# Side-chain variants of a nanobody against a cellobiose-specific IIA component

The target is the cellobiose-specific IIA component of a phosphotransferase system from Mycoplasmatota, and the binder is a 118-residue nanobody.

Target sequence: MAKTWNFEEISFTIIAFAGEAKGHAMGAINAAKNGRFEEAENLIEEAEKSILTAEKTHMDIVSAEAGGEKITFPILFIHAEDQLLTTQTIILLAKEFIDVYKKIGK

Starting nanobody: ELQLVESGGGLVQAGGSLTVSCAASGRIDEIDAMGWSRQAPGKERELVAVILDTGYAYYADTVKGRFTISRDNAKNTLYLQMNSLKPEDTAMYYCAAYTFGEGFTSYWGQGTQVTVSG

Folding the sequences together gives this model.
Amino acid sequence: MAKTWNFEEISFTIIAFAGEAKGHAMGAINAAKNGRFEEAENLIEEAEKSILTAEKTHMDIVSAEAGGEKITFPILFIHAEDQLLTTQTIILLAKEFIDVYKKIGK
Amino acid sequence: ELQLVESGGGLVQAGGSLTVSCAASGRIDEIDAMGWSRQAPGKERELVAVILDTGYAYYADTVKGRFTISRDNAKNTLYLQMNSLKPEDTAMYYCAAYTFGEGFTSYWGQGTQVTVSG
């Protein structure tokens, strides 16, 4: 199965999905800060849906390289990677902030 | 089978505004994201903006703040509102659709010309 990769288009879309997920995760923290915990949990769920698309696209590239395709990475792809990884971390921390706000009563 | 048709291009004076649109037909259920690219004479095609089916949008730095991408899911139509146009925005504008089903695939329209005169 041979595929022609357009890394600029793929990178642009990964950045978009990761950015959407980051927005949801930051919104979840804000909702929890204001005591809206059901909204915060829903926003985490939305963040996880968005980041999943970026993660699947990333895995397709990794699988192709492991299968022997030569892949030249533009700088935009490196940026897509940093947005994916930092957003994954932000989602994890947002869940912890929700727990903290619940425990301190707001 | 997926078809994309752009329209709305034309001649506009610097500082003006123009909206281009893209009608999608065929296998539209599979579209995960849509976007705009542009190609100026003698230059490589560059990405302008992308919009997810949720309405979330991401823009190239060169157009951020001036261009707005939007999507009418009921009409299966993509829009690019271009404000504060500059001569360097002169290009052929291409609509794109992206699917992630069995891997990343892109589909392209024929393009619509936007010319910005100083």

Numbering runs sequentially along each chain, without an antibody scheme. All structures and outcomes here are computed rather than measured, so read every effect on binding as a prediction.

## The site

The nanobody covers a helical surface where target Phe12, Thr13, Ala16 and Phe17 lie between the acidic Glu9 and Glu20. Its CDR2 loop spans target Phe12 to Glu20, while CDR3 meets target Glu9, Ile10, Thr13, Phe17 and Thr53. Framework residues Leu47 and Trp108 also touch target Glu9.

Each trial makes one change to the working design, the best nanobody so far.

## Valine 50 to leucine

Changing valine 50 to leucine scores far below the working design. Val50, in CDR2, rests against target Phe12, whereas the variant cannot be placed reliably. Both side chains are hydrophobic, so leucine's size or shape is the likely difficulty.

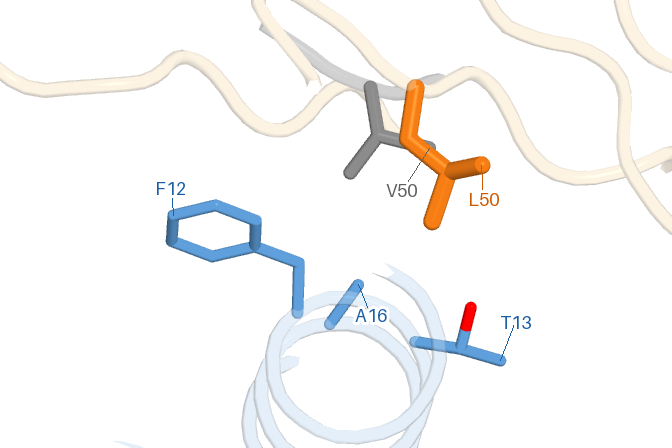
Valine 50 (gray) to leucine (orange), with target Phe12, Thr13 and Ala16 in blue. Throughout, dashed lines are the polar contacts of just the one model drawn; the text counts only contacts that most of the models share.

## Leucine 52 to tyrosine

Leucine 52 to tyrosine also scores far below the working design. In CDR2, Leu52 lies across target Ala16, Phe17 and Glu20. Tyrosine leaves the binding mode uncertain, perhaps because its long, rigid ring crowds the helix.

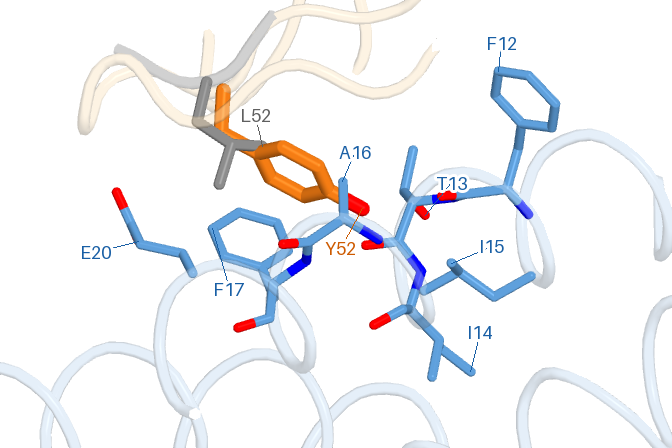
Leucine 52 to tyrosine, overlaid on the earlier pose, with target Ala16, Phe17, Glu20 and neighbors.

## Tyrosine 98 to asparagine

With tyrosine 98 changed to asparagine, the nanobody scores far below the working design. This CDR3 tyrosine contacts target Glu9 and Thr13, and no dependable complex emerges for its replacement. A short amide probably cannot cover the same surface.

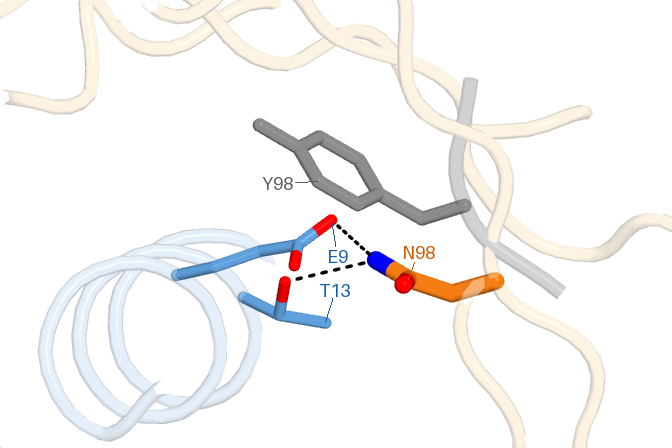
Tyrosine 98 to asparagine, with target Glu9 and Thr13.

## Valine 50 to methionine

Valine 50 to methionine scores far below the working design. Valine's contact with target Phe12 gives way to an uncertain placement. Since flexible methionine and branched leucine both lose, the space seems too small for a longer side chain.

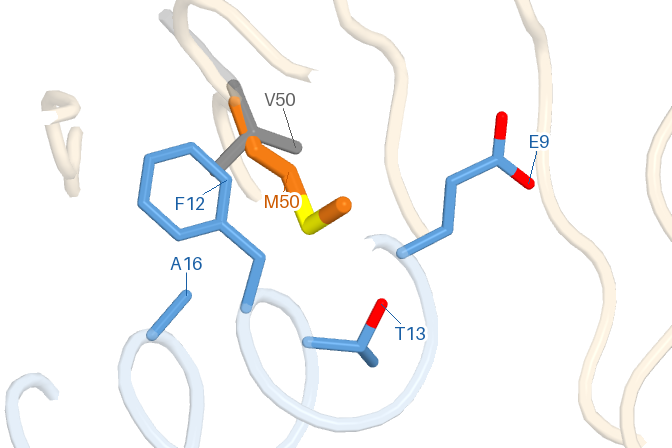
Valine 50 to methionine, with target Glu9, Phe12, Thr13 and Ala16.

## Phenylalanine 100 to histidine

Changing phenylalanine 100 to histidine scores above the working design and is carried forward. Phe100, in CDR3, touches target Thr13, Phe17 and Thr53. Histidine keeps only the Thr53 contact but adds a hydrogen bond to target Thr57, suggesting that a polar ring suits these threonines.

Elsewhere, binder Asp32 settles against target Phe17, and binder Tyr98 gains a hydrogen bond to target Glu9. These adjustments may contribute to the gain.

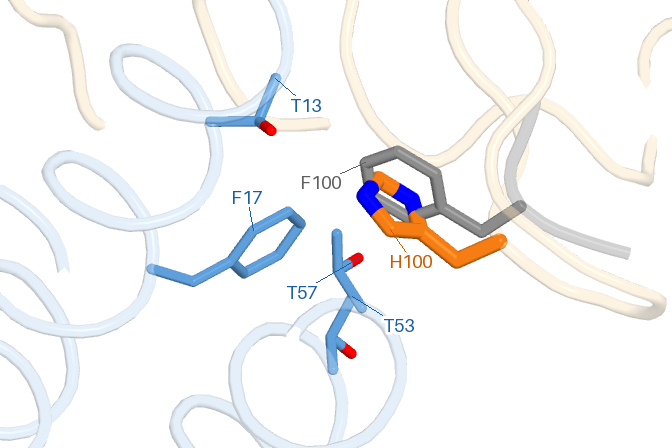
Phenylalanine 100 to histidine, with target Thr13, Phe17, Thr53 and Thr57.

## Tyrosine 56 to asparagine

Tyrosine 56 to asparagine scores far below the working design, which now carries His100. Tyr56, in CDR2, covers target Ala16, Gly19 and Glu20, where alanine and glycine leave room for a broad ring. Asparagine may be too small to fill that room, and the variant has no trustworthy orientation.

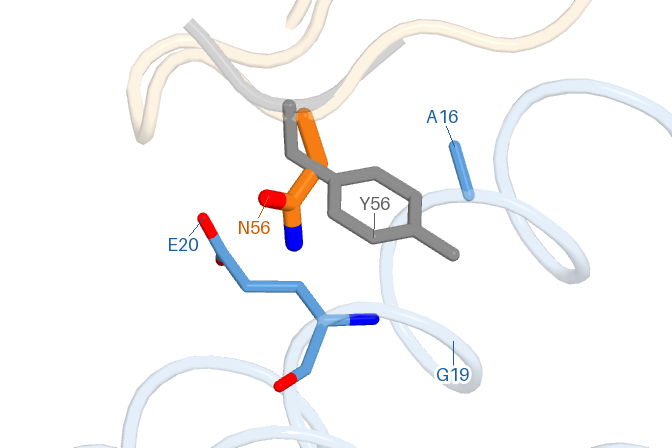
Tyrosine 56 to asparagine, overlaid on the earlier pose, with target Ala16, Gly19 and Glu20.

## Leucine 52 to valine

Shortening leucine 52 to valine scores below the working design. Valine retains the contacts with target Ala16 and Phe17 but no longer reaches Glu20. Taken with the tyrosine result, this suggests that leucine is long enough to span the patch without crowding it.

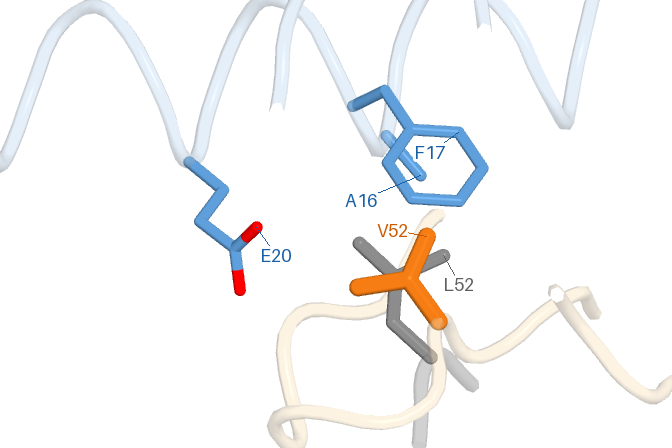
Leucine 52 to valine, with target Ala16, Phe17 and Glu20.

## Threonine 54 to valine

The change from threonine 54 to valine scores far below the working design. Thr54, in CDR2, touches target Glu20 and hydrogen bonds to it, while the variant yields no reliable complex. Valine has nearly the same shape with a methyl replacing the hydroxyl, which points to the missing hydrogen bond as the cause.

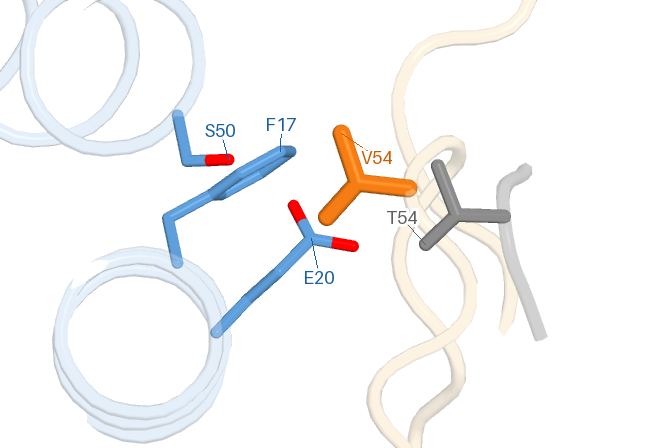
Threonine 54 to valine, overlaid on the earlier pose, with target Phe17, Glu20 and Ser50.

## Tyrosine 56 to leucine

When tyrosine 56 changes to leucine, the design scores far below the working design. No well-defined arrangement replaces tyrosine's contacts with target Ala16, Gly19 and Glu20. Hydrophobicity alone appears insufficient, and the flat ring or its reach probably matters.

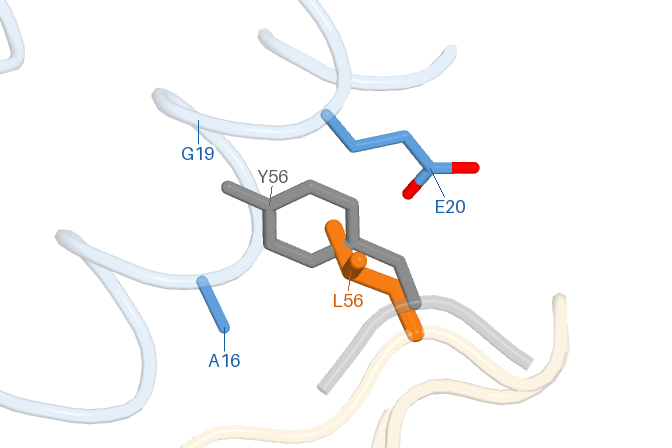
Tyrosine 56 to leucine, with target Ala16, Gly19 and Glu20.

## Aspartate 32 to asparagine

Aspartate 32 to asparagine scores about level with the working design and is not kept. Asp32, in CDR1, leans on target Phe17, which asparagine only grazes. Neither the charge nor the closeness of this contact seems decisive.

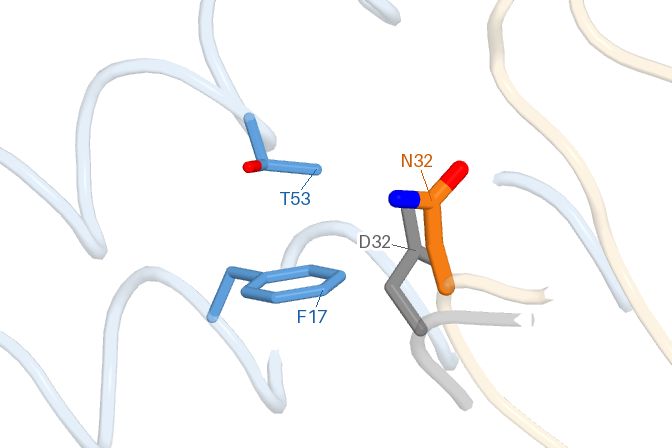
Aspartate 32 to asparagine, with target Phe17 and Thr53.

## Tyrosine 58 to phenylalanine

Changing tyrosine 58 to phenylalanine scores far below the working design. The CDR2 tyrosine sits against target Phe12 and Ile15, and phenylalanine keeps both while adding Ala16. The contacts do not explain why removing the hydroxyl costs so much.

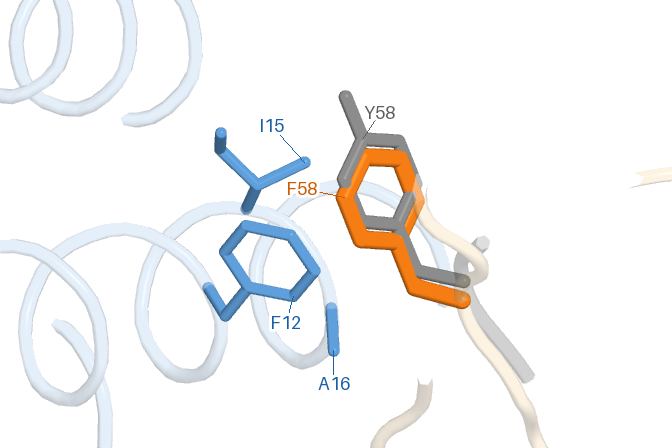
Tyrosine 58 to phenylalanine, with target Phe12, Ile15 and Ala16.

## Histidine 100 to glutamine

Histidine 100 to glutamine scores far below the working design. Histidine touches target Thr53 and hydrogen bonds to Thr57, but the variant's placement is unresolved. Glutamine can also form hydrogen bonds, so histidine's advantage may lie in presenting its polar atoms on a compact, rigid ring.

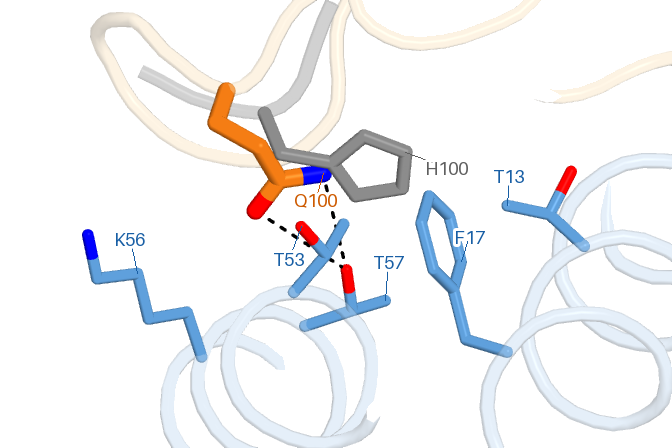
Histidine 100 to glutamine, with target Thr13, Phe17, Thr53, Lys56 and Thr57.

## Alanine 33 to tyrosine

Enlarging alanine 33 to tyrosine scores far below the working design. Ala33, in CDR1, only brushes target Thr13 and Phe17, and tyrosine gives no convincing complex. A light contact need not mean spare room, and the ring probably does not fit.

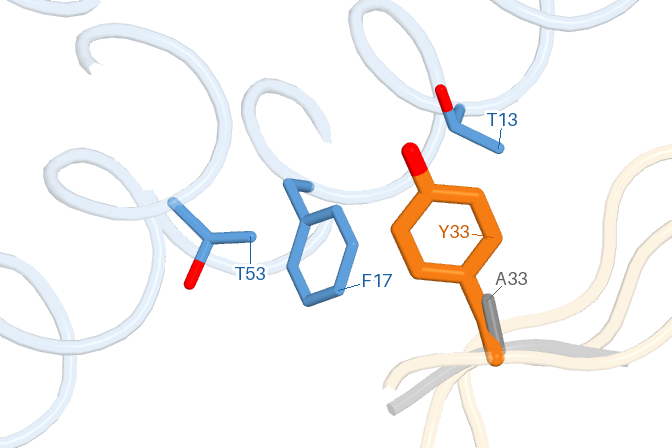
Alanine 33 to tyrosine, overlaid on the earlier pose, with target Thr13, Phe17 and Thr53.

## Glycine 103 to threonine

With glycine 103 changed to threonine, the nanobody scores about the same as the working design, so glycine stays. Threonine turns a glancing CDR3 contact with target Asp60 into a hydrogen bond. That bond may merely repay the cost of displacing water from both partners.

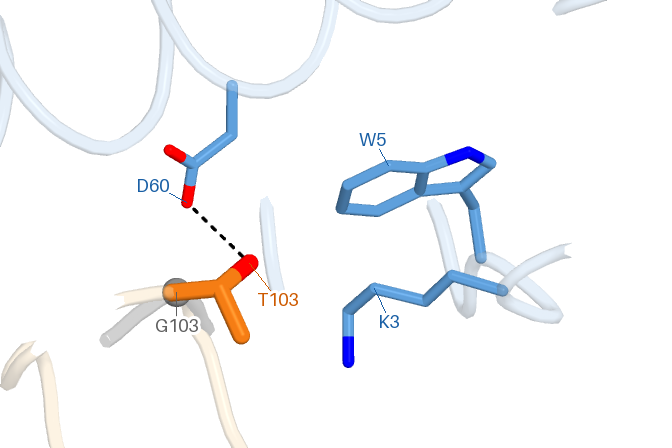
Glycine 103 to threonine, with target Lys3, Trp5 and Asp60.

## Tyrosine 98 to phenylalanine

Tyrosine 98 to phenylalanine scores above the working design and is kept. The ring still meets target Glu9 and Thr13, although the hydrogen bond to Glu9 disappears. Alongside the asparagine result, this implies that the ring is the useful part, and that the hydroxyl may cost more to bury than it returns.

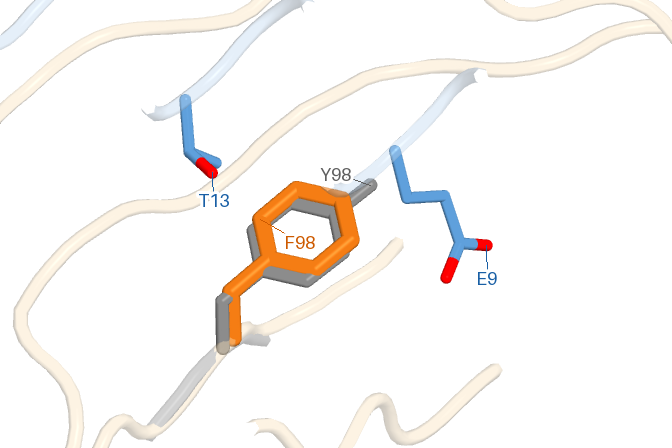
Tyrosine 98 to phenylalanine, with target Glu9 and Thr13.

## Threonine 54 to serine

Changing threonine 54 to serine scores above the working design and joins His100 and Phe98 in the binder. Serine preserves the hydrogen bond to target Glu20 while giving up threonine's packing there. Without the methyl, the hydroxyl may be freer to align with the carboxylate.

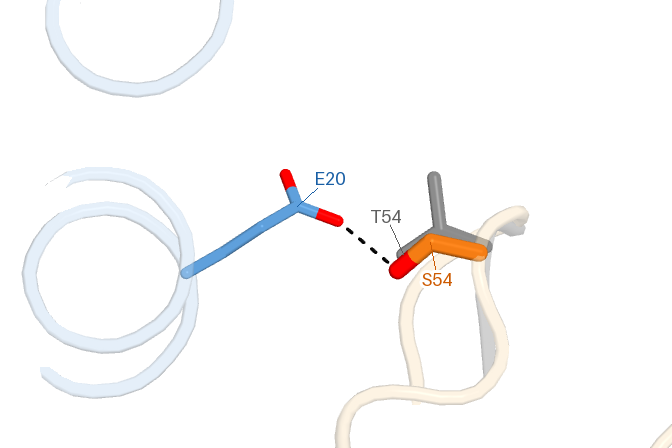
Threonine 54 to serine, with target Glu20.

## Phenylalanine 98 to lysine

The change from phenylalanine 98 to lysine scores far below the working design. Phe98 now rests mainly against target Glu9. Lysine could in principle pair with that acid, but no credible binding mode results. As with asparagine, the missing aromatic surface is a likely reason.

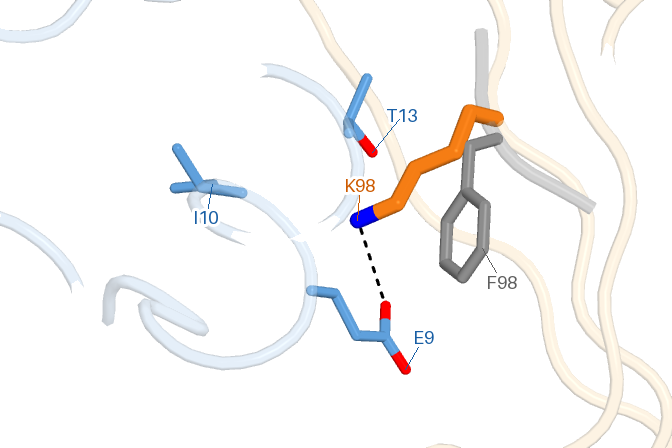
Phenylalanine 98 to lysine, with target Glu9, Ile10 and Thr13.

## Glycine 101 to aspartate

Glycine 101 to aspartate scores roughly even with the working design and is not adopted. Neither residue makes a consistent target contact from this CDR3 position, which plausibly explains why the added charge matters little.

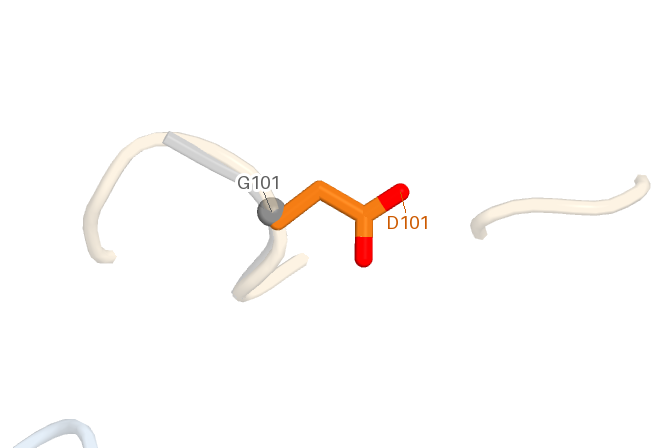
Glycine 101 to aspartate, with no target residue near enough to draw.

## The resulting design

The best design combines phenylalanine 100 to histidine, tyrosine 98 to phenylalanine and threonine 54 to serine. It scores far above the starting nanobody, and its interface is predicted with confidence.

Final nanobody: ELQLVESGGGLVQAGGSLTVSCAASGRIDEIDAMGWSRQAPGKERELVAVILDSGYAYYADTVKGRFTISRDNAKNTLYLQMNSLKPEDTAMYYCAAFTHGEGFTSYWGQGTQVTVSG

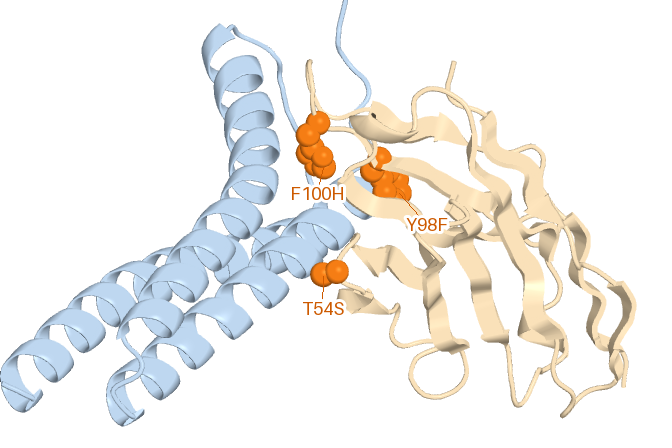
The final complex, with the target pale blue, the binder pale orange and binder Ser54, Phe98 and His100 side chains as orange spheres.

## What this target wants from a binder

The predictions favor closely fitted CDR2 side chains along the target helix. Binder position 50 suits a small valine against target Phe12, and position 52 a leucine that reaches from target Ala16 to Glu20. Tyrosine is preferred at binder positions 56 and 58, over target Gly19 and Ile15 respectively. At binder position 54, a small hydroxyl-bearing residue serves target Glu20, with serine the best tried.

In CDR3, the predictions favor rings: phenylalanine at 98 against target Glu9, and histidine at 100 beside target Thr53 and Thr57. Binder Leu47, Ala60, Phe104 and Ser106 complete the modeled interface around target Glu8 to Phe12, though their preferences are untested.

The changes to avoid are added bulk at binder positions 33, 50 and 52, shortening at 52, loss of the ring at 56, 98 or 100, and loss of the hydroxyl at 54 or 58. Binder positions 32, 101 and 103 tolerate the polar changes tried without a clear gain, so an extra hydrogen bond alone is no reason to expect stronger binding.